# Substitutions in a nanobody against a DUF3240 protein

The target is a DUF3240 domain-containing protein from Sterolibacteriaceae.

Target sequence: MRPDSDACLKLILPRALEEQVVEFLLHRPQLAGAFVACAVDGHGSSRFMVSAGEEVRGRTERVKIEILTREDMARELVQELRALLPDTNVSYWITAVLAAGSFS

Starting nanobody, numbered sequentially along the chain: DVQLVESGGGLVQPGGSLRLSCAASGDIRIIFEMGWYRQAPGKQRELVATIFPSGLTNYADSVKGRFTISRDNAKNTVYLQMNSLRPEDTAVYYCNAELLLRSGKYLDYWGQGTLVTVSS

Here is the predicted structure of the unmutated complex.
Amino acid sequence: MRPDSDACLKLILPRALEEQVVEFLLHRPQLAGAFVACAVDGHGSSRFMVSAGEEVRGRTERVKIEILTREDMARELVQELRALLPDTNVSYWITAVLAAGSFS
Amino acid sequence: DVQLVESGGGLVQPGGSLRLSCAASGDIRIIFEMGWYRQAPGKQRELVATIFPSGLTNYADSVKGRFTISRDNAKNTVYLQMNSLRPEDTAVYYCNAELLLRSGKYLDYWGQGTLVTVSS
């Protein structure tokens, strides 16, 4: 975790892309300090949360990745991920973080 | 097959200026962060300045306000404008690039280095 983290980048991506995105983030430690991943189901808008095929089933095999970092670095990561994964079903949003830390 | 071609080093008086250039070529899909590091005799290699594709920059404290990094993404080239040079800036300056090759391999690639000497 970066000590100056003030933002959280949240990514929703197909499970098939998880390994590629995790490898990418591990190669960018200066931008992506600590991150976590969890399996999730996508609902709502078809283009934001689900692909067309997944929309028919009503559930999705998705992974949410949360990256705690600085806002400018989160925005840089989004640009780099767009270049890495053009035309893929990846959604994101960035939220402000009021405080972040570690007990160790 | 990747190549980083550095230029612009040399001998300069204190207070003078130099501009370093580094061009990347080869079977490169994406160039991420590019930048400059330096190594003085008997010291460890240290960060000078880096720049991301977006234009986001990072500078060592010792060079802030004197050095400016820029990049031309269309030419895969990074520049370091070094102003108000001091004898302690004397070092071999190395270009660095974080790359994704068309093969899919990630690569942290380094140039051969260019000598900058600031004589007092």

All structures and effects on binding described here are computed, not measured by experiment.

## Trial 1: L56V and Y106A

Binder L56 in CDR2 packs against target D72, and Y106 in CDR3 against target E23, F24 and H27. Predicted binding after L56V and Y106A is much weaker, and the starting design is retained. No reliable pose emerges. Both side chains shrink, so lost packing is plausible, but their effects cannot be separated.

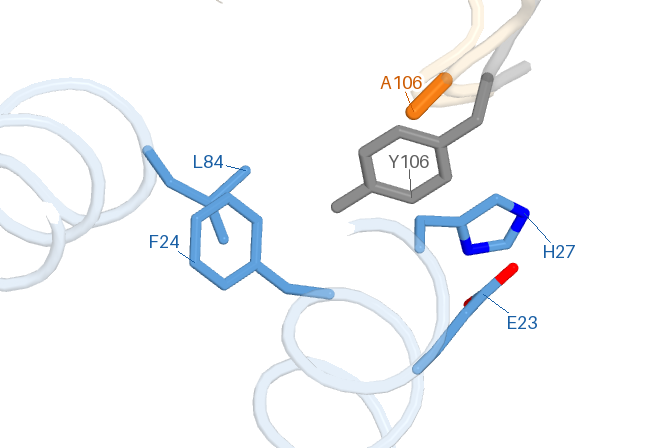
Y106A overlaid on the earlier pose near target E23, F24, H27 and L84, with the old side chain gray, the new one orange and target residues blue. Only one of the repeated predictions is pictured each time, with dashes for its possible hydrogen bonds; the text follows the consensus of the predictions, so the two can differ.

## Trial 2: L100W

Binder L100 in CDR3 grazes target L84. Compared with the best design so far, the binder carrying L100W shows a large predicted loss of affinity. It cannot be placed confidently, perhaps because tryptophan is too bulky here.

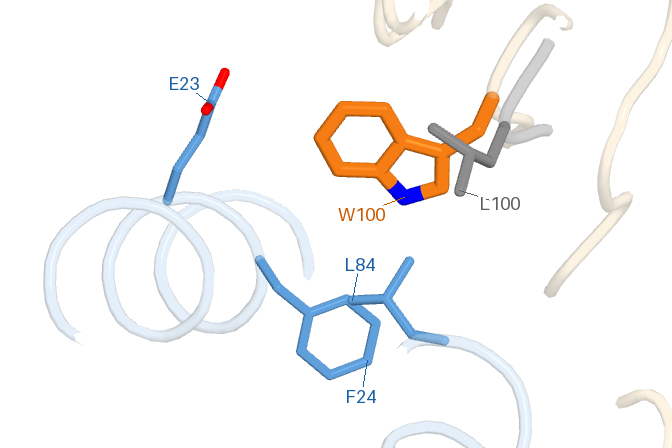
L100W near target E23, F24 and L84.

## Trial 3: R29I

Binder R29 in CDR1 hydrogen-bonds to the backbone of target L84. The prediction for R29I is strongly unfavorable. The model finds no dependable pose; isoleucine's short, branched, nonpolar side chain may be a poor substitute beside this backbone.

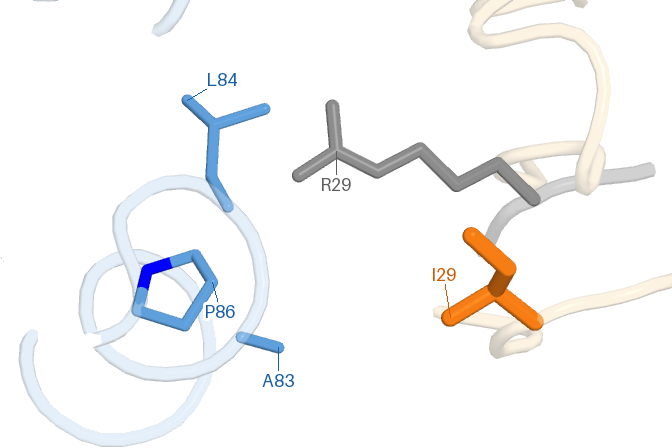
R29I near target A83, L84 and P86.

## Trial 4: I30F

Binder I30 in CDR1 rests on target A83. The I30F variant gives a large predicted affinity loss. Its placement is uncertain, and the rigid ring may fit this helix surface less well than isoleucine.

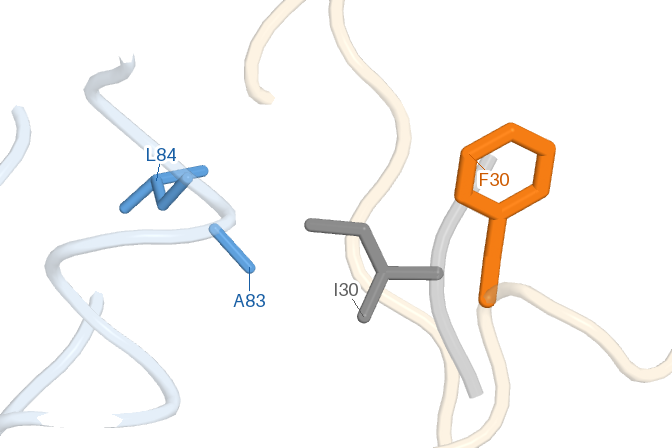
I30F near target A83 and L84.

## Trial 5: R29Y and P53L

Binder R29 bonds to the backbone of target L84, while P53 in CDR2 only brushes target E76 and E80. Together, R29Y and P53L are predicted to help binding, and both are carried forward.

Y29 lightly touches target A83, L84 and P86. L53 packs on target E80 and makes a backbone hydrogen bond to E76, plausibly through the amide hydrogen that proline lacks. Binder E33 gains a salt bridge to target R28, while binder F32 loses its packing there. Neither substitution can be credited alone.

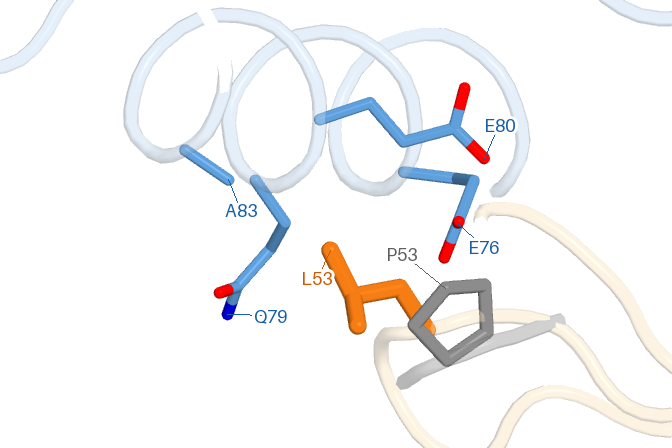
P53L near target E76, Q79, E80 and A83.

## Trial 6: Y29W and I30G

Binder Y29 skims target A83, L84 and P86, and I30 packs on A83. Modelled binding after Y29W and I30G is much weaker, so neither is kept. W29 hydrogen-bonds to the target A83 backbone and packs on P86, but G30 has no lasting contact. Losing isoleucine's packing may outweigh the new contacts, although the pair leaves this unresolved.

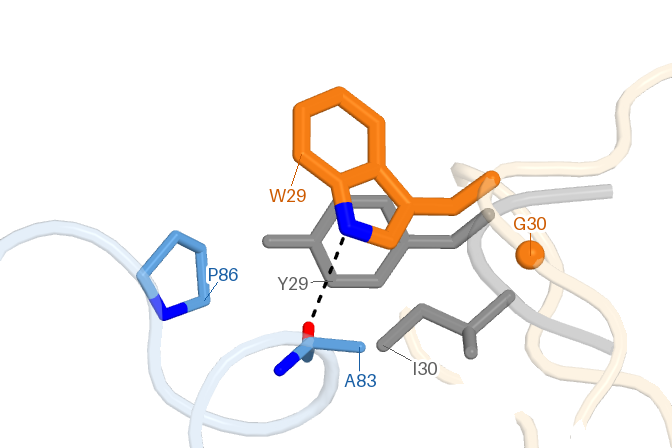
Y29W and I30G near target A83 and P86, with the old binder overlaid on the new pose.

## Trial 7: E98D

Binder E98 in CDR3 forms a salt bridge with target R28. Against the best design so far, E98D shows a predicted gain in affinity and is adopted. D98 keeps the bridge, and binder F32 again packs on R28. The shorter acid may hold the arginine where the ring can reach it.

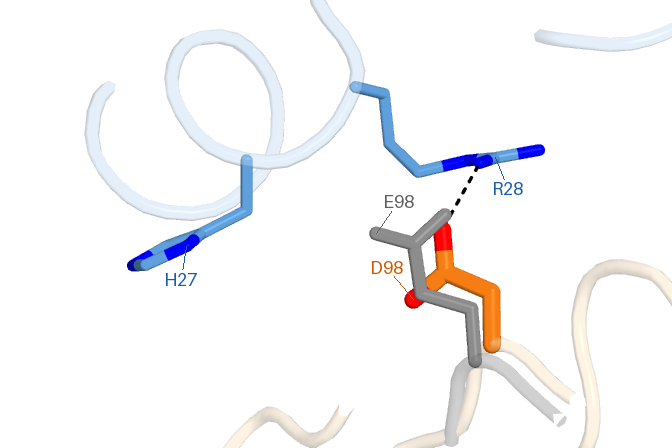
E98D near target H27 and R28.

## Trial 8: L99V

Binder L99 in CDR3 makes no persistent target contact. The computed effect of L99V is strongly unfavorable. V99 also stays clear of the target, but binder E33 loses its salt bridge to target R28. The effect is presumably indirect, perhaps through loop shape.

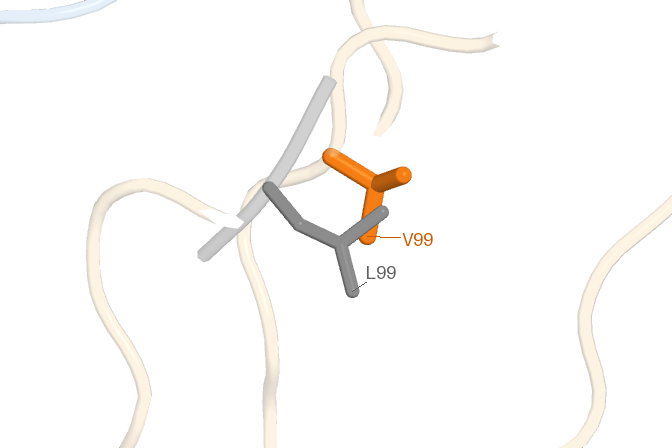
L99V, with no target residue close enough to draw.

## Trial 9: F32H

Binder F32 in CDR1 packs on target F24, R28 and E80. The F32H variant gives a large predicted affinity loss. H32 keeps these partners and hydrogen-bonds to E80, and binder S54 gains packing on target E76, but the bridge from binder E33 to R28 disappears. A polar ring probably suits this site less well, despite the added bond.

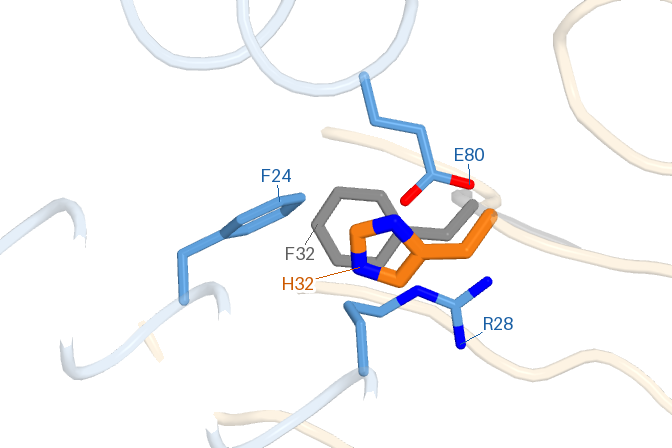
F32H near target F24, R28 and E80.

## Trial 10: F52P

Binder F52 in CDR2 lies against target L31, M73 and E76. F52P is predicted to hurt binding severely. No credible pose results. Proline removes the aromatic surface from a partly hydrophobic patch and may also distort the loop.

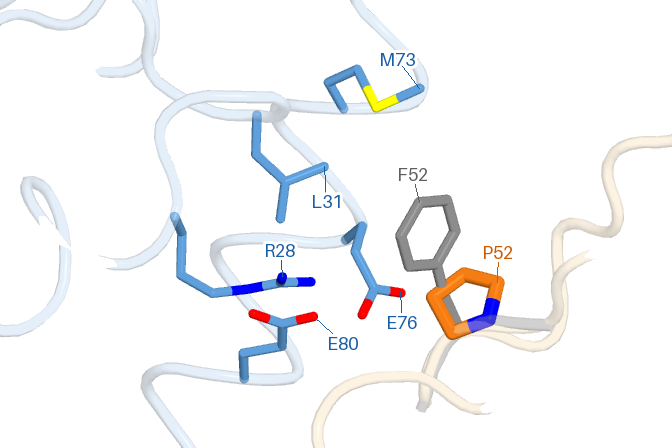
F52P overlaid on the earlier pose near target R28, L31, M73, E76 and E80.

## Trial 11: L100F

Binder L100 has only marginal contact with target L84. Predicted binding after L100F is about the same, and leucine stays. F100 packs on L84, and binder D98 gains a hydrogen bond and packing with target H27. The site apparently accommodates this ring, but the extra contacts bring no clear benefit.

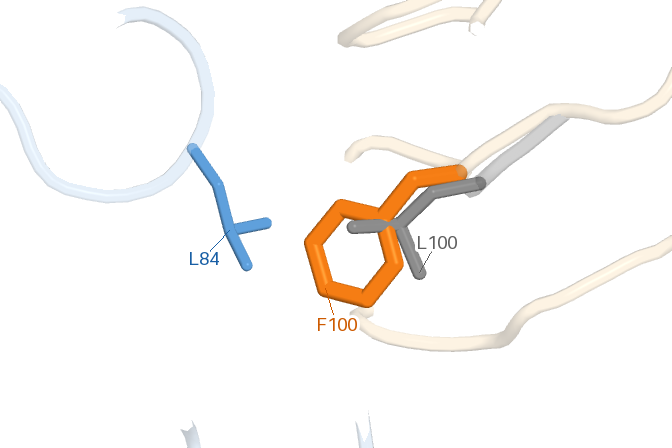
L100F beside target L84.

## Trial 12: I30F and L100M

Binder I30 now packs on target A83 and L84, while L100 grazes L84. Relative to the best design so far, the binder carrying I30F and L100M shows a predicted loss of affinity and is set aside. F30 retains only A83, M100 packs on L84, and binder D98 gains contact with target H27. Trial 4 makes I30F the likelier cause, though L100M is not tested alone.

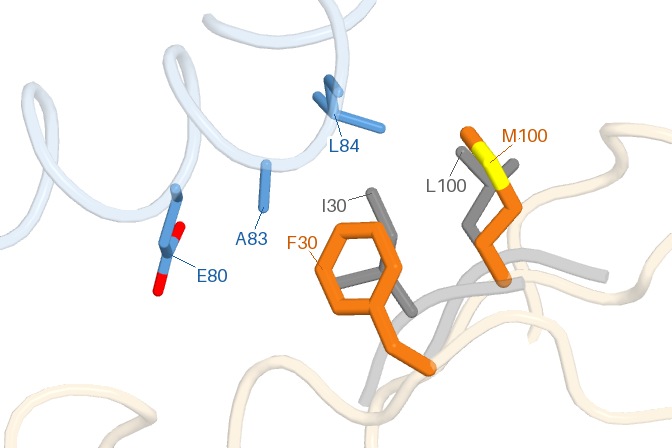
I30F and L100M near target E80, A83 and L84.

## Trial 13: N58D

Binder N58 in CDR2 has no stable contact with the target. The prediction for N58D is favorable, and it joins the best design so far. D58 adds a negative charge but no steady contact, so the contacts do not explain the gain.

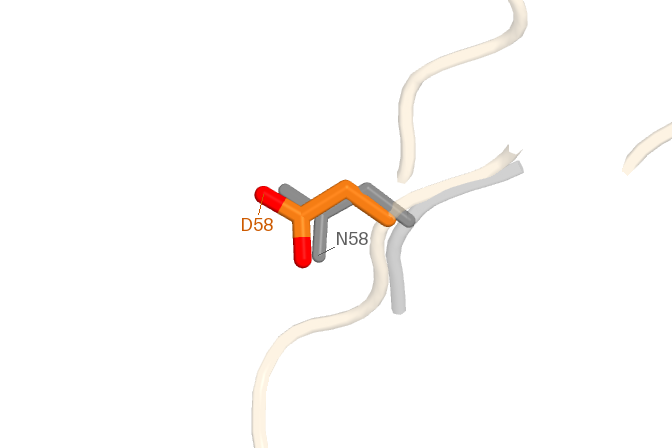
N58D, with no target residue close enough to draw.

## Trial 14: L53S

Binder L53 packs on target E80 and bonds through its backbone to E76. The L53S variant gives a large predicted affinity loss. S53 merely brushes E76. Binder E33 also loses its hydrogen bond to target Q30, and binder S54 its packing on target Q79. Serine keeps the amide hydrogen, so leucine's side chain probably helps seat the loop.

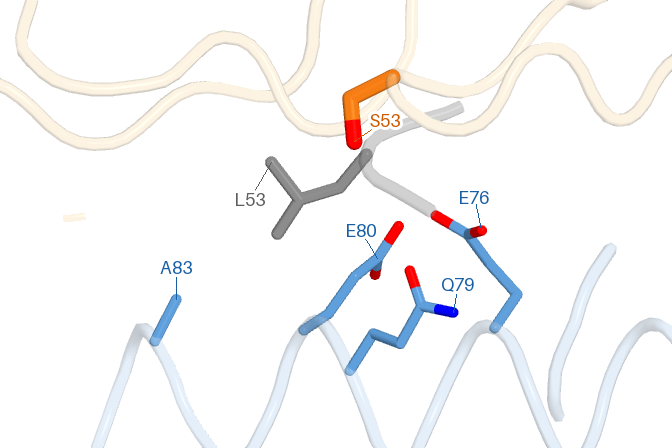
L53S near target E76, Q79, E80 and A83.

## Trial 15: I30N

Binder I30 covers target A83 and L84. I30N is predicted to hurt binding substantially. N30 hardly reaches A83, and binder E33 loses its bond to target Q30 and sits near the like-charged target E80. Binder S54 and Y106 lose packing on target Q79 and E23, respectively, while binder T50 and L56 gain contacts with target Q30 and M73. A polar amide seems poorly matched to the nonpolar patch.

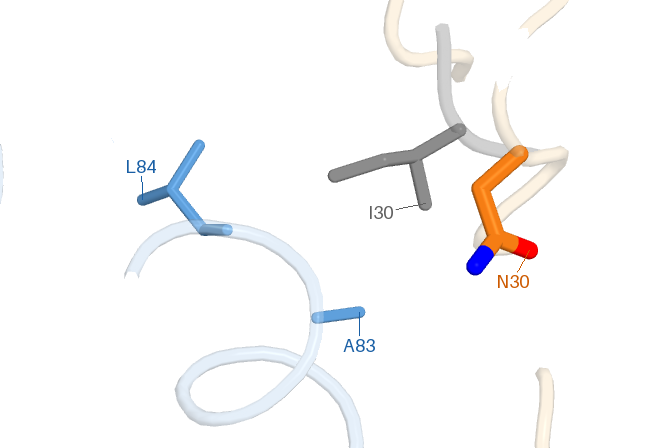
I30N near target A83 and L84.

## Trial 16: L53F and Y106K

Binder L53 contacts target E76 and E80, and Y106 lies against target E23, F24 and H27. Modelled binding after L53F and Y106K is much weaker, and both are dropped. The pose shifts: F53 keeps the backbone bond to E76 but not the packing on E80, K106 holds no steady contact, and binder I30 leaves target L84. Either substitution could be responsible.

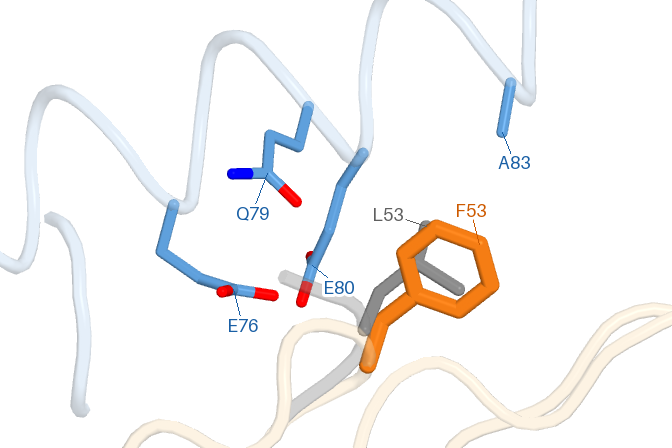
L53F near target E76, Q79, E80 and A83.

## Trial 17: S54R

Binder S54 in CDR2 hydrogen-bonds to target E76 through both backbone and side chain, and packs on Q79. Compared with the best design so far, S54R shows a large predicted loss of affinity. R54 keeps the backbone bond and the packing but forms no salt bridge, and binder I30 loses target L84. The short hydroxyl probably meets E76 in a geometry that arginine cannot reproduce.

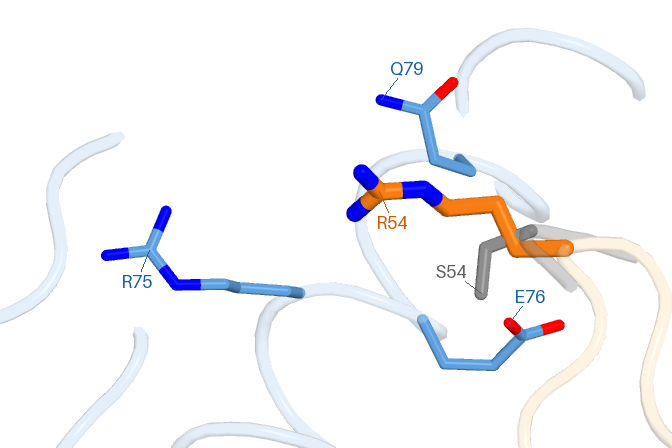
S54R near target R75, E76 and Q79.

## Final design

The best design overall carries R29Y, P53L, E98D and N58D. It has a confidently modelled interface and is predicted to bind far better than the starting nanobody.

Final sequence: DVQLVESGGGLVQPGGSLRLSCAASGDIYIIFEMGWYRQAPGKQRELVATIFLSGLTDYADSVKGRFTISRDNAKNTVYLQMNSLRPEDTAVYYCNADLLLRSGKYLDYWGQGTLVTVSS

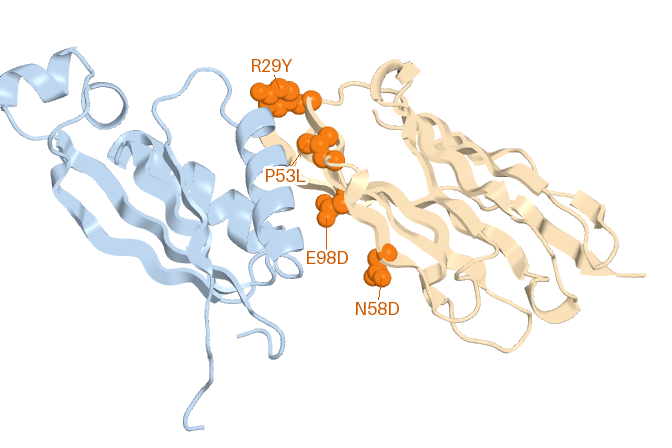
The final complex, with the target pale blue, the binder pale orange and side chains that differ from the start as orange spheres.

## What the predictions favor

The predictions favor hydrophobic packing at several binder positions: isoleucine at 30 on target A83 and L84, phenylalanine at 32 on F24, R28 and E80, and phenylalanine at 52 on L31 and E76. Binder L56 on target D72 and Y106 on target E23, F24 and H27 complete this packing, although neither is tested alone.

The polar contacts center on target R28 and E76. R28 pairs with binder E33 and an acid at 98, preferably aspartate. E76 accepts hydrogen bonds from the binder's 53–54 backbone and the S54 hydroxyl, with leucine favored at 53. Binder D58 and L99 are preferred despite lacking steady contacts, while Y29 is supported only alongside L53.

The predictions argue against polar replacements at binder positions 30, 32 and 53, isoleucine at 29, phenylalanine at 30, proline at 52, arginine at 54 and tryptophan at 100. Added contacts alone, as with F32H and L100F, do not ensure better predicted binding.